Scientist: The target is a DNA-binding protein from Coriobacteriales, possibly a single domain of it: MVYVCEFEFWASPGGNVIAEPLSLDREGTFGTSLDDAVESAADWLSMYLDDCLMRGEQPQRVSFGHALRHGGRVIAVAVSRTLGDIPAITAADAARELGVTRGRVTQLCNEGKLESWRDGTKRMVSRASVESRKED

The starting minibinder is: MSESEKEFLELFKEAVKEGVSEAFAEFVKDFLEKLKNGKIKEIWVPDSIKEEFKKLKKANGINYEFED

The predicted pose of the binder on its target:
Amino acid sequence: MVYVCEFEFWASPGGNVIAEPLSLDREGTFGTSLDDAVESAADWLSMYLDDCLMRGEQPQRVSFGHALRHGGRVIAVAVSRTLGDIPAITAADAARELGVTRGRVTQLCNEGKLESWRDGTKRMVSRASVESRKED
Amino acid sequence: MSESEKEFLELFKEAVKEGVSEAFAEFVKDFLEKLKNGKIKEIWVPDSIKEEFKKLKKANGINYEFED
């Protein structure tokens, strides 16, 4: 899935560069330079898109051609993400790592306590959600 | 070509061809139209998709130059 969002970039008093998404109802990010802030915005947008992909949801509709809000610079940032980009293990491997049955893993996925999706006939579980549950 | 870049091209083609999601298809059309009309003034793309994005722009008659 390809997704593009306009950000405004402007310098903060502390010398960091702020990146504010102009169509998404979310707080932005920042970097230590313009180049770093652009990469941070791409990473931020990639994490948003990964969440949409894992939930099977479409990302928010955005518009383009925004005017400046902060006297900075508007740059459209593009990212390309697929479910294959998200670190994941099979549900069978998640059951082994968590010390539970595969049926219990299915329950946890259905309850939203593990983030999962299907890859063909296999259920994949996000590495991040397995690690988070281990810390419980 | 990376696996992610190959999937970009295939997913883009399938979204246009099959109408997998009307909201996503409308997003792609609106983005390409605004890129063609100059409403998007600067764009950043990751290095991994720069060549595919150039091909997409040419295929849609867009002569807007990449920033960096």

Colleague: All the structures here are computed, and every effect on binding is judged from those models rather than measured.

Scientist: The first trial takes the starting binder as the reference. Does its E42A variant outperform it?

Colleague: No, it is predicted to underperform. In the binder's first strand, E42 forms a salt bridge with target R73, rests against I75 and makes a backbone hydrogen bond with A76. The alanine variant has no reliable placement on the target. Alanine can still make that backbone bond, so the missing charge and reach probably matter.

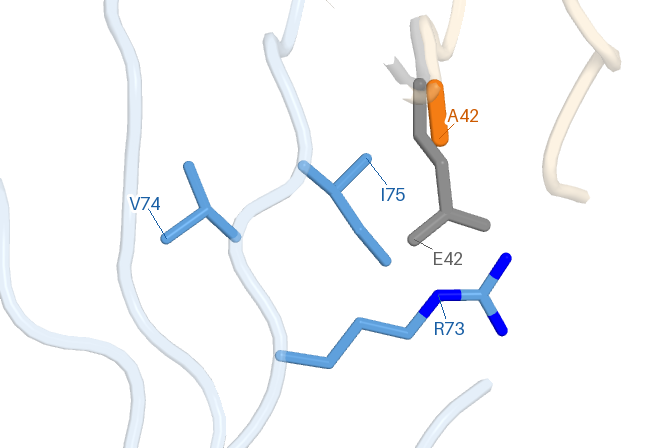
E42A near target R73, V74 and I75, with the old side chain gray, the new one orange and the target's residues blue. Dashes in these pictures mark polar contacts in a single prediction; the description keeps to bonds found in a majority of the models.

Scientist: Can I order F27Q without worrying about losing binding?

Colleague: Predicted binding holds steady, and the reference stays. F27, in the binder's second helix, lies against target Y3, V4, V62 and F64. Glutamine instead hydrogen-bonds to the backbone of V62. The binder shifts, and its K34 gains a hydrogen bond to the backbone of target F64. The polar contacts seem to offset the lost hydrophobic ones.

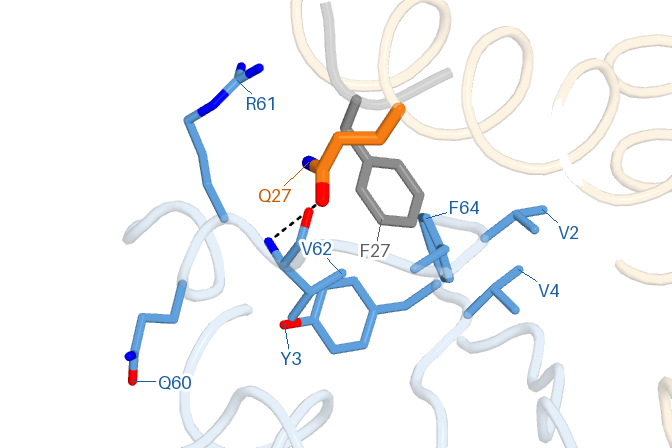
F27Q with target Y3, V4, V62 and F64.

Scientist: What does E26D do to the strength of the complex?

Colleague: Nothing notable in the prediction. E26, in the same helix, only grazes target R61, and the shorter aspartate has no lasting contact. Binder F12 and F24 pick up contacts with target V2, but the mutation isn't kept.

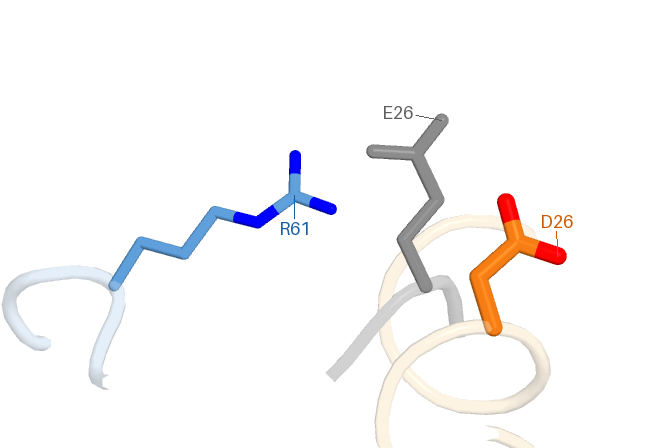
E26D beside target R61.

Scientist: Evaluate I40K: better binder, worse binder or equivalent?

Colleague: A worse binder, by prediction. I40, in the loop before the binder's first strand, sits against target F64. With lysine, the binding arrangement becomes uncertain. A charged group is plausibly a poor partner for this hydrophobic spot.

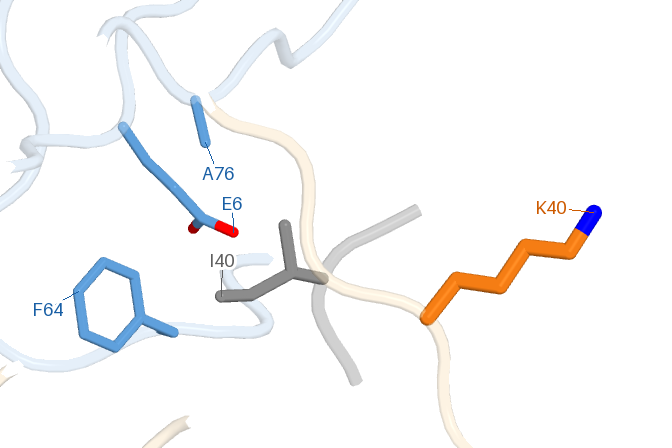
I40K, with the variant laid onto the earlier design's pose, near target E6, F64 and A76.

Scientist: Briefly, K39R and binding?

Colleague: It is predicted to impair it. K39, in that same binder loop, just brushes target E6 and G65, and the arginine variant has no dependable fit. The charge is preserved and the old contacts are slight, so they don't explain the drop.

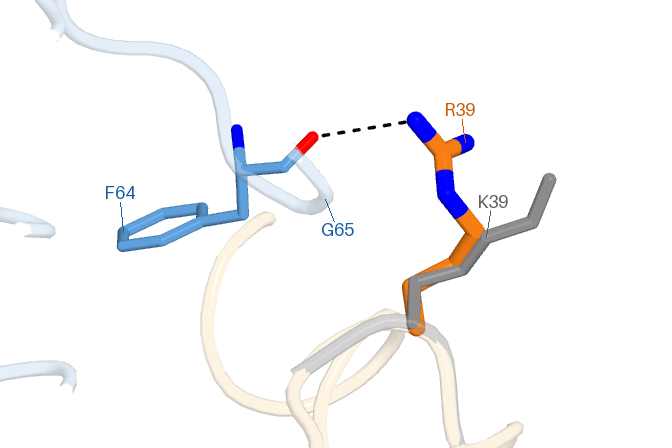
K39R near target F64 and G65.

Scientist: How would I40F change the interaction with the target?

Colleague: The models suggest it would weaken it. Isoleucine's contact with target F64 gives way to an uncertain complex, even though phenylalanine is hydrophobic too. Taken with I40K, this suggests the position depends on isoleucine's compact, branched shape.

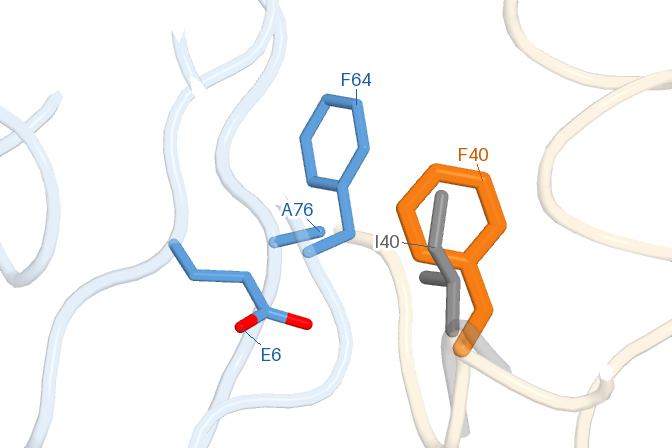
I40F near target E6, F64 and A76.

Scientist: Does the I43F variant outperform the reference?

Colleague: No, it is expected to underperform. Binder I43 rests on target A76, where the strands of the two proteins pair. The phenylalanine variant can't be placed with confidence. A ring may be too bulky to let the backbones stay close.

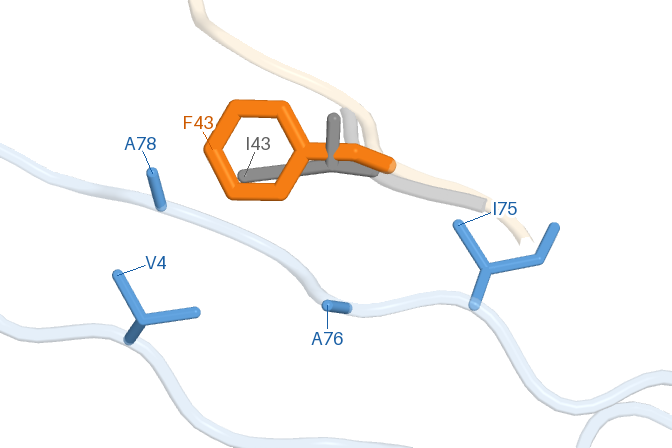
I43F with target V4, I75, A76 and A78.

Scientist: Could I order V45L without risking binding?

Colleague: No, predicted binding drops. V45, just past the binder's first strand, contacts target A78, and leucine leaves the docking in doubt. Leucine is longer and branches farther from the backbone, so space may be tight here too.

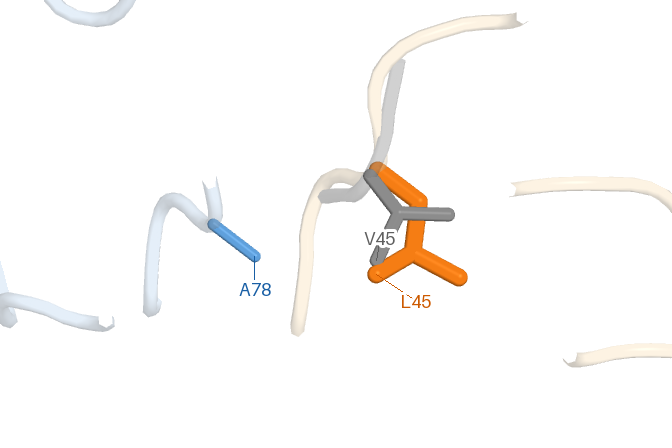
V45L beside target A78.

Scientist: What does A15G do to the strength of the complex?

Colleague: It strengthens it in the prediction, and this variant becomes the reference. A15, in the loop after the binder's first helix, has no consistent target contact. Glycine lightly touches target M1 and L53, while binder F8 loses its contact with target V2. That hardly explains the gain, though glycine may let the loop adopt a more suitable shape.

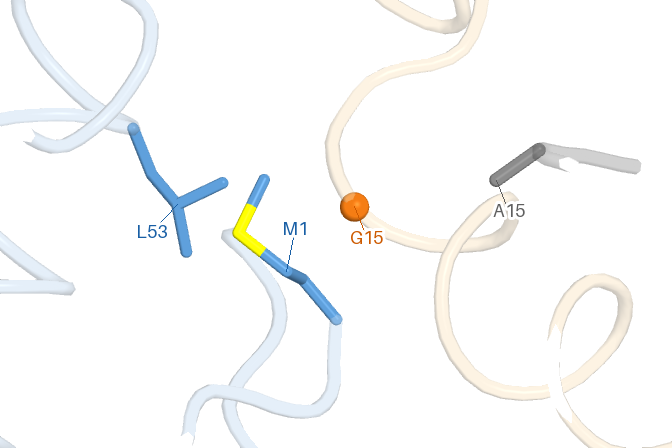
A15G, with the old binder laid onto the new pose, near target M1 and L53.

Scientist: Is W44K a better binder, a worse one or equivalent?

Colleague: A far worse one, as modelled. W44, in the binder's first strand, lies against target V38, A42 and V77, and its backbone hydrogen-bonds with A76 and A78. The lysine variant has no convincing placement. This reference appears to depend on the large ring's hydrophobic contact.

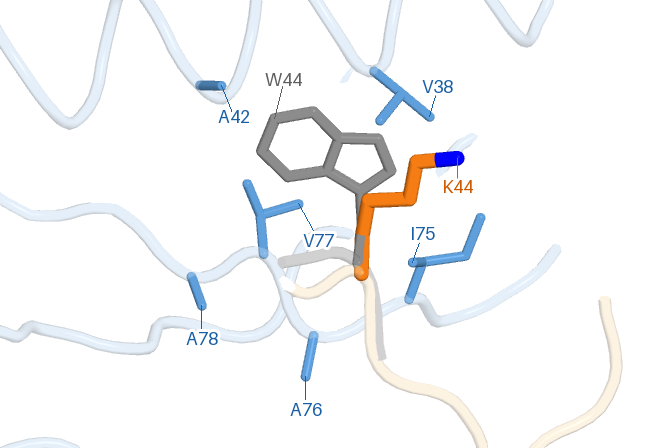
W44K with target V38, A42, A76, V77 and A78.

Scientist: In brief, F12M and binding?

Colleague: No predicted effect, so it isn't kept. F12, in the binder's first helix, leans on target V2. Methionine preserves that contact and adds a backbone hydrogen bond with V2. Either hydrophobic side chain seems adequate.

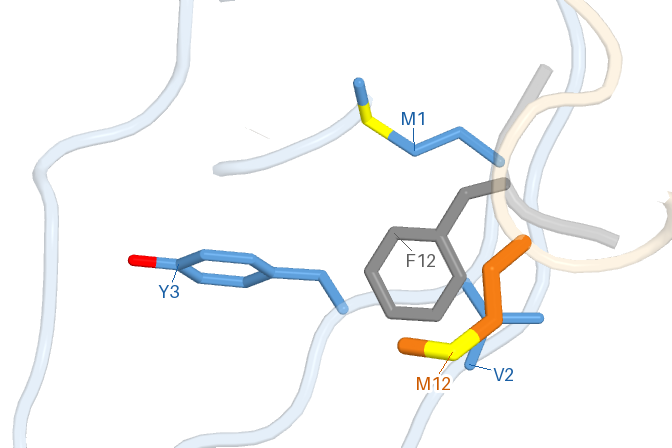
F12M near target M1, V2 and Y3.

Scientist: How would E67I change the interaction?

Colleague: It is predicted to strengthen it, and it joins A15G in the reference. E67, in the binder's tail, forms a salt bridge with target R73 in the starting design but has no stable contact once A15G is present. Isoleucine settles against target I75, so an idle charge becomes a hydrophobic contact, which probably helps. Binder F12 also gains a backbone hydrogen bond with target V2, while binder E42 and W44 lose their close packing with target R73 and V77, respectively.

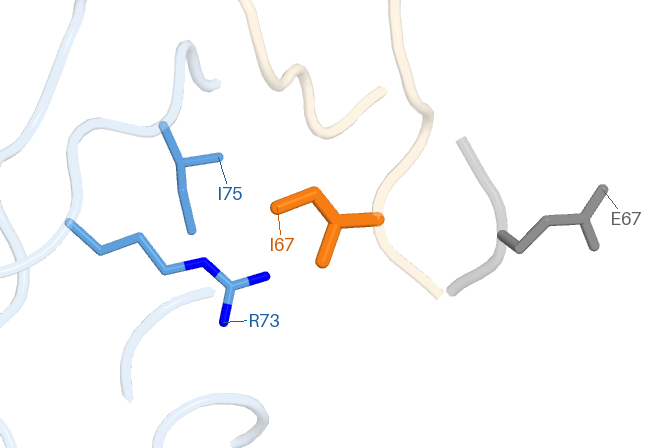
E67I, with the old binder laid onto the new pose, near target R73 and I75.

Scientist: Does E42P outperform the reference?

Colleague: No, it underperforms by a wide margin in the prediction. Binder E42 holds target R73 by a salt bridge, touches I75 and hydrogen-bonds to the backbone of A76. Proline yields no trustworthy complex. Like alanine it lacks the charge, and it also has no backbone NH and fits poorly in a strand, which may explain the larger loss.

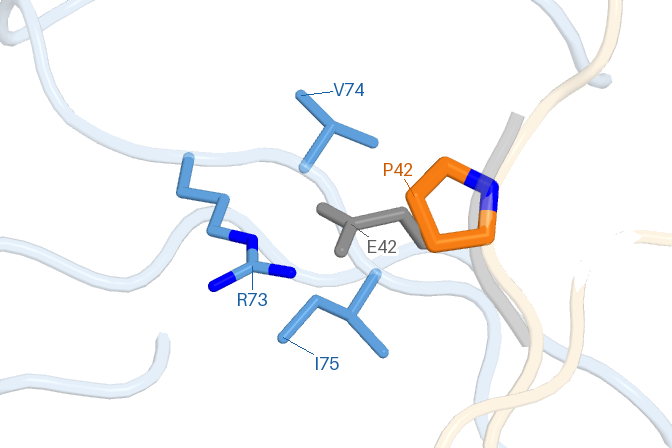
E42P with target R73, V74 and I75.

Scientist: Can I order L11V without worrying about binding?

Colleague: Yes, binding is expected to hold steady, and the reference is unchanged. Leucine and valine both only skim target V2 from the binder's first helix. Binder E42 loses its contact with target I75, with no evident net cost.

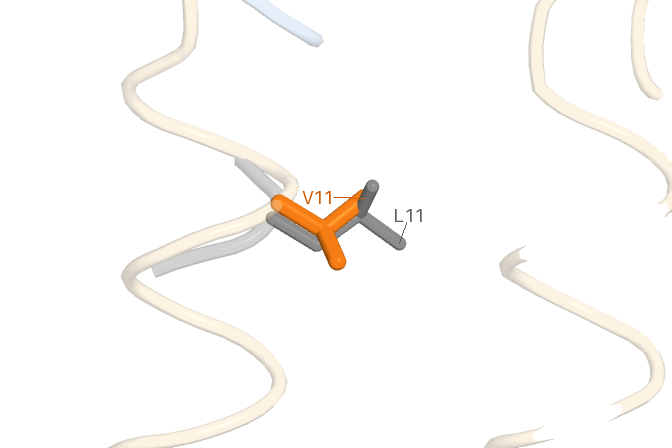
L11V, with no target residue close enough to be drawn.

Scientist: What does F27Q do to the complex now that A15G and E67I are present?

Colleague: It strengthens it in the models and is carried forward. Binder F27 again gives up its contacts with target Y3, V4 and F64. Glutamine hydrogen-bonds to the backbone of V62 and now also lies against R61 and V62. Binder K34 bonds to the backbone of target F64, and binder L11 and V20 meet target V2 and Q58, respectively. Meanwhile, binder F12 and E14 lose backbone bonds with target V2 and M1, and binder V16 leaves M1. An amide seems suited to this target loop's available backbone, but its benefit depends on the rest of the binder.

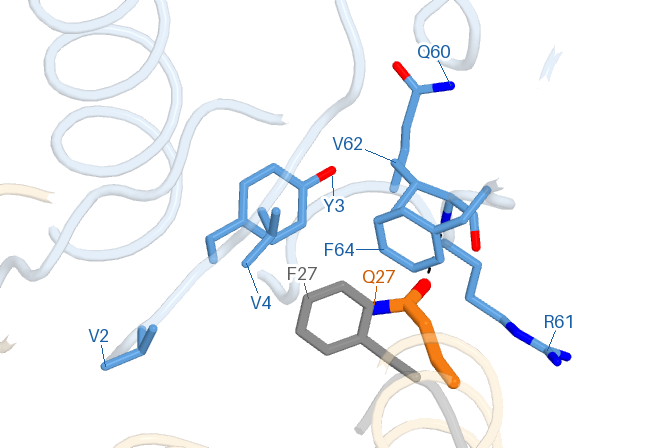
F27Q with target Y3, V4, R61, V62 and F64.

Scientist: Evaluate D30E: better, worse or equivalent?

Colleague: Worse, by prediction. D30, in the binder's second helix, makes only glancing contact with target F64, whereas the longer glutamate lies against S63 and F64. Binder F12, E14 and V16 regain the contacts they just lost, but binder L11 and V20 lose their new ones. Glutamate may nudge the binder back toward its earlier arrangement, so more local contact need not help.

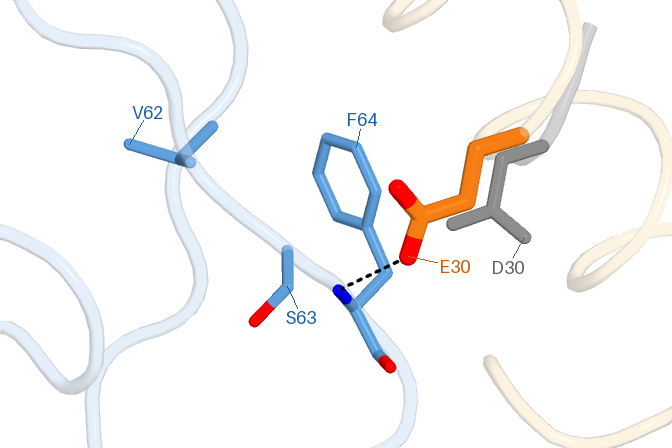
D30E near target V62, S63 and F64.

Scientist: Briefly, W44K and binding, on the current reference?

Colleague: Here it is predicted to improve it, and it is kept. Binder W44 now touches target V38 and A42, but no longer V77. Lysine gives up A42, lies along V38 and V77, forms a salt bridge with target E39 and preserves the backbone bonds with A76 and A78. Its carbon chain suits the valines while its charged tip reaches the acid. The difference from the earlier W44K trial is E67I and F27Q, which together may hold the binder well enough to spare the ring. The trials don't separate their roles in that.

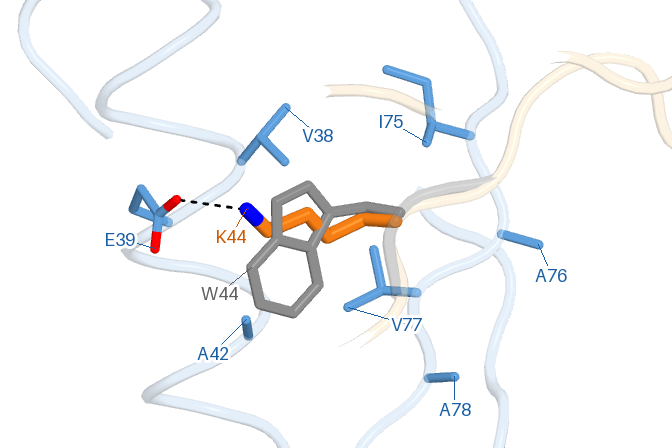
W44K with target V38, E39, A42, A76, V77 and A78.

Scientist: Which design is best overall?

Colleague: The one with A15G, F27Q, W44K and E67I. It is predicted to bind far better than the starting design, and its modelled interface is confident.

Its sequence is: MSESEKEFLELFKEGVKEGVSEAFAEQVKDFLEKLKNGKIKEIKVPDSIKEEFKKLKKANGINYEFID

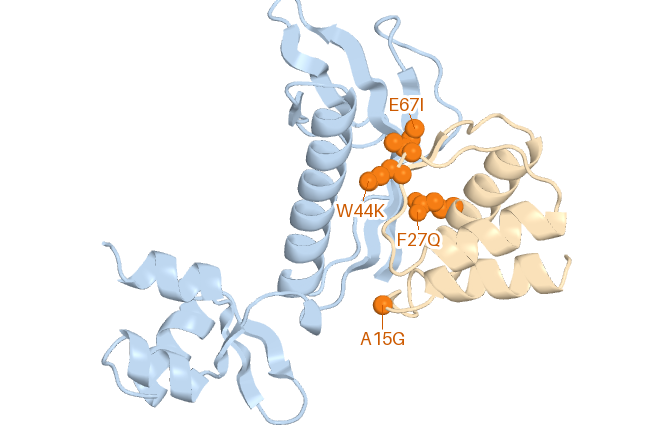
The whole final complex, with the target pale blue, the binder pale orange and the side chains that differ from the start as orange spheres.

Scientist: So what does this target want from a binder?

Colleague: The predictions favor a binder strand, positions 42 to 44, paired with the target's backbone at A76 and A78. They favor glutamate at binder 42 for target R73, and compact, branched hydrophobic residues at binder 40, 43 and 45. Isoleucine at binder 67 covers target I75. Binder F12 and F31 supply hydrophobic contact across target V2, V4 and F64, with methionine tolerated at 12.

Along the target's loop, they favor glycine at binder 15, whose backbone bonds to target Q58 in the final model, and hydrogen-bond donors at binder 27 and 34 for the backbone of target V62 and F64. Lysine at binder 44 can pair with target E39, but is favored only with the other mutations in place. Without E67I and F27Q, tryptophan is strongly preferred.

They argue against alanine and especially proline at binder 42, lysine at 40, bulkier side chains at 40, 43 and 45, and even the conservative-looking K39R and D30E.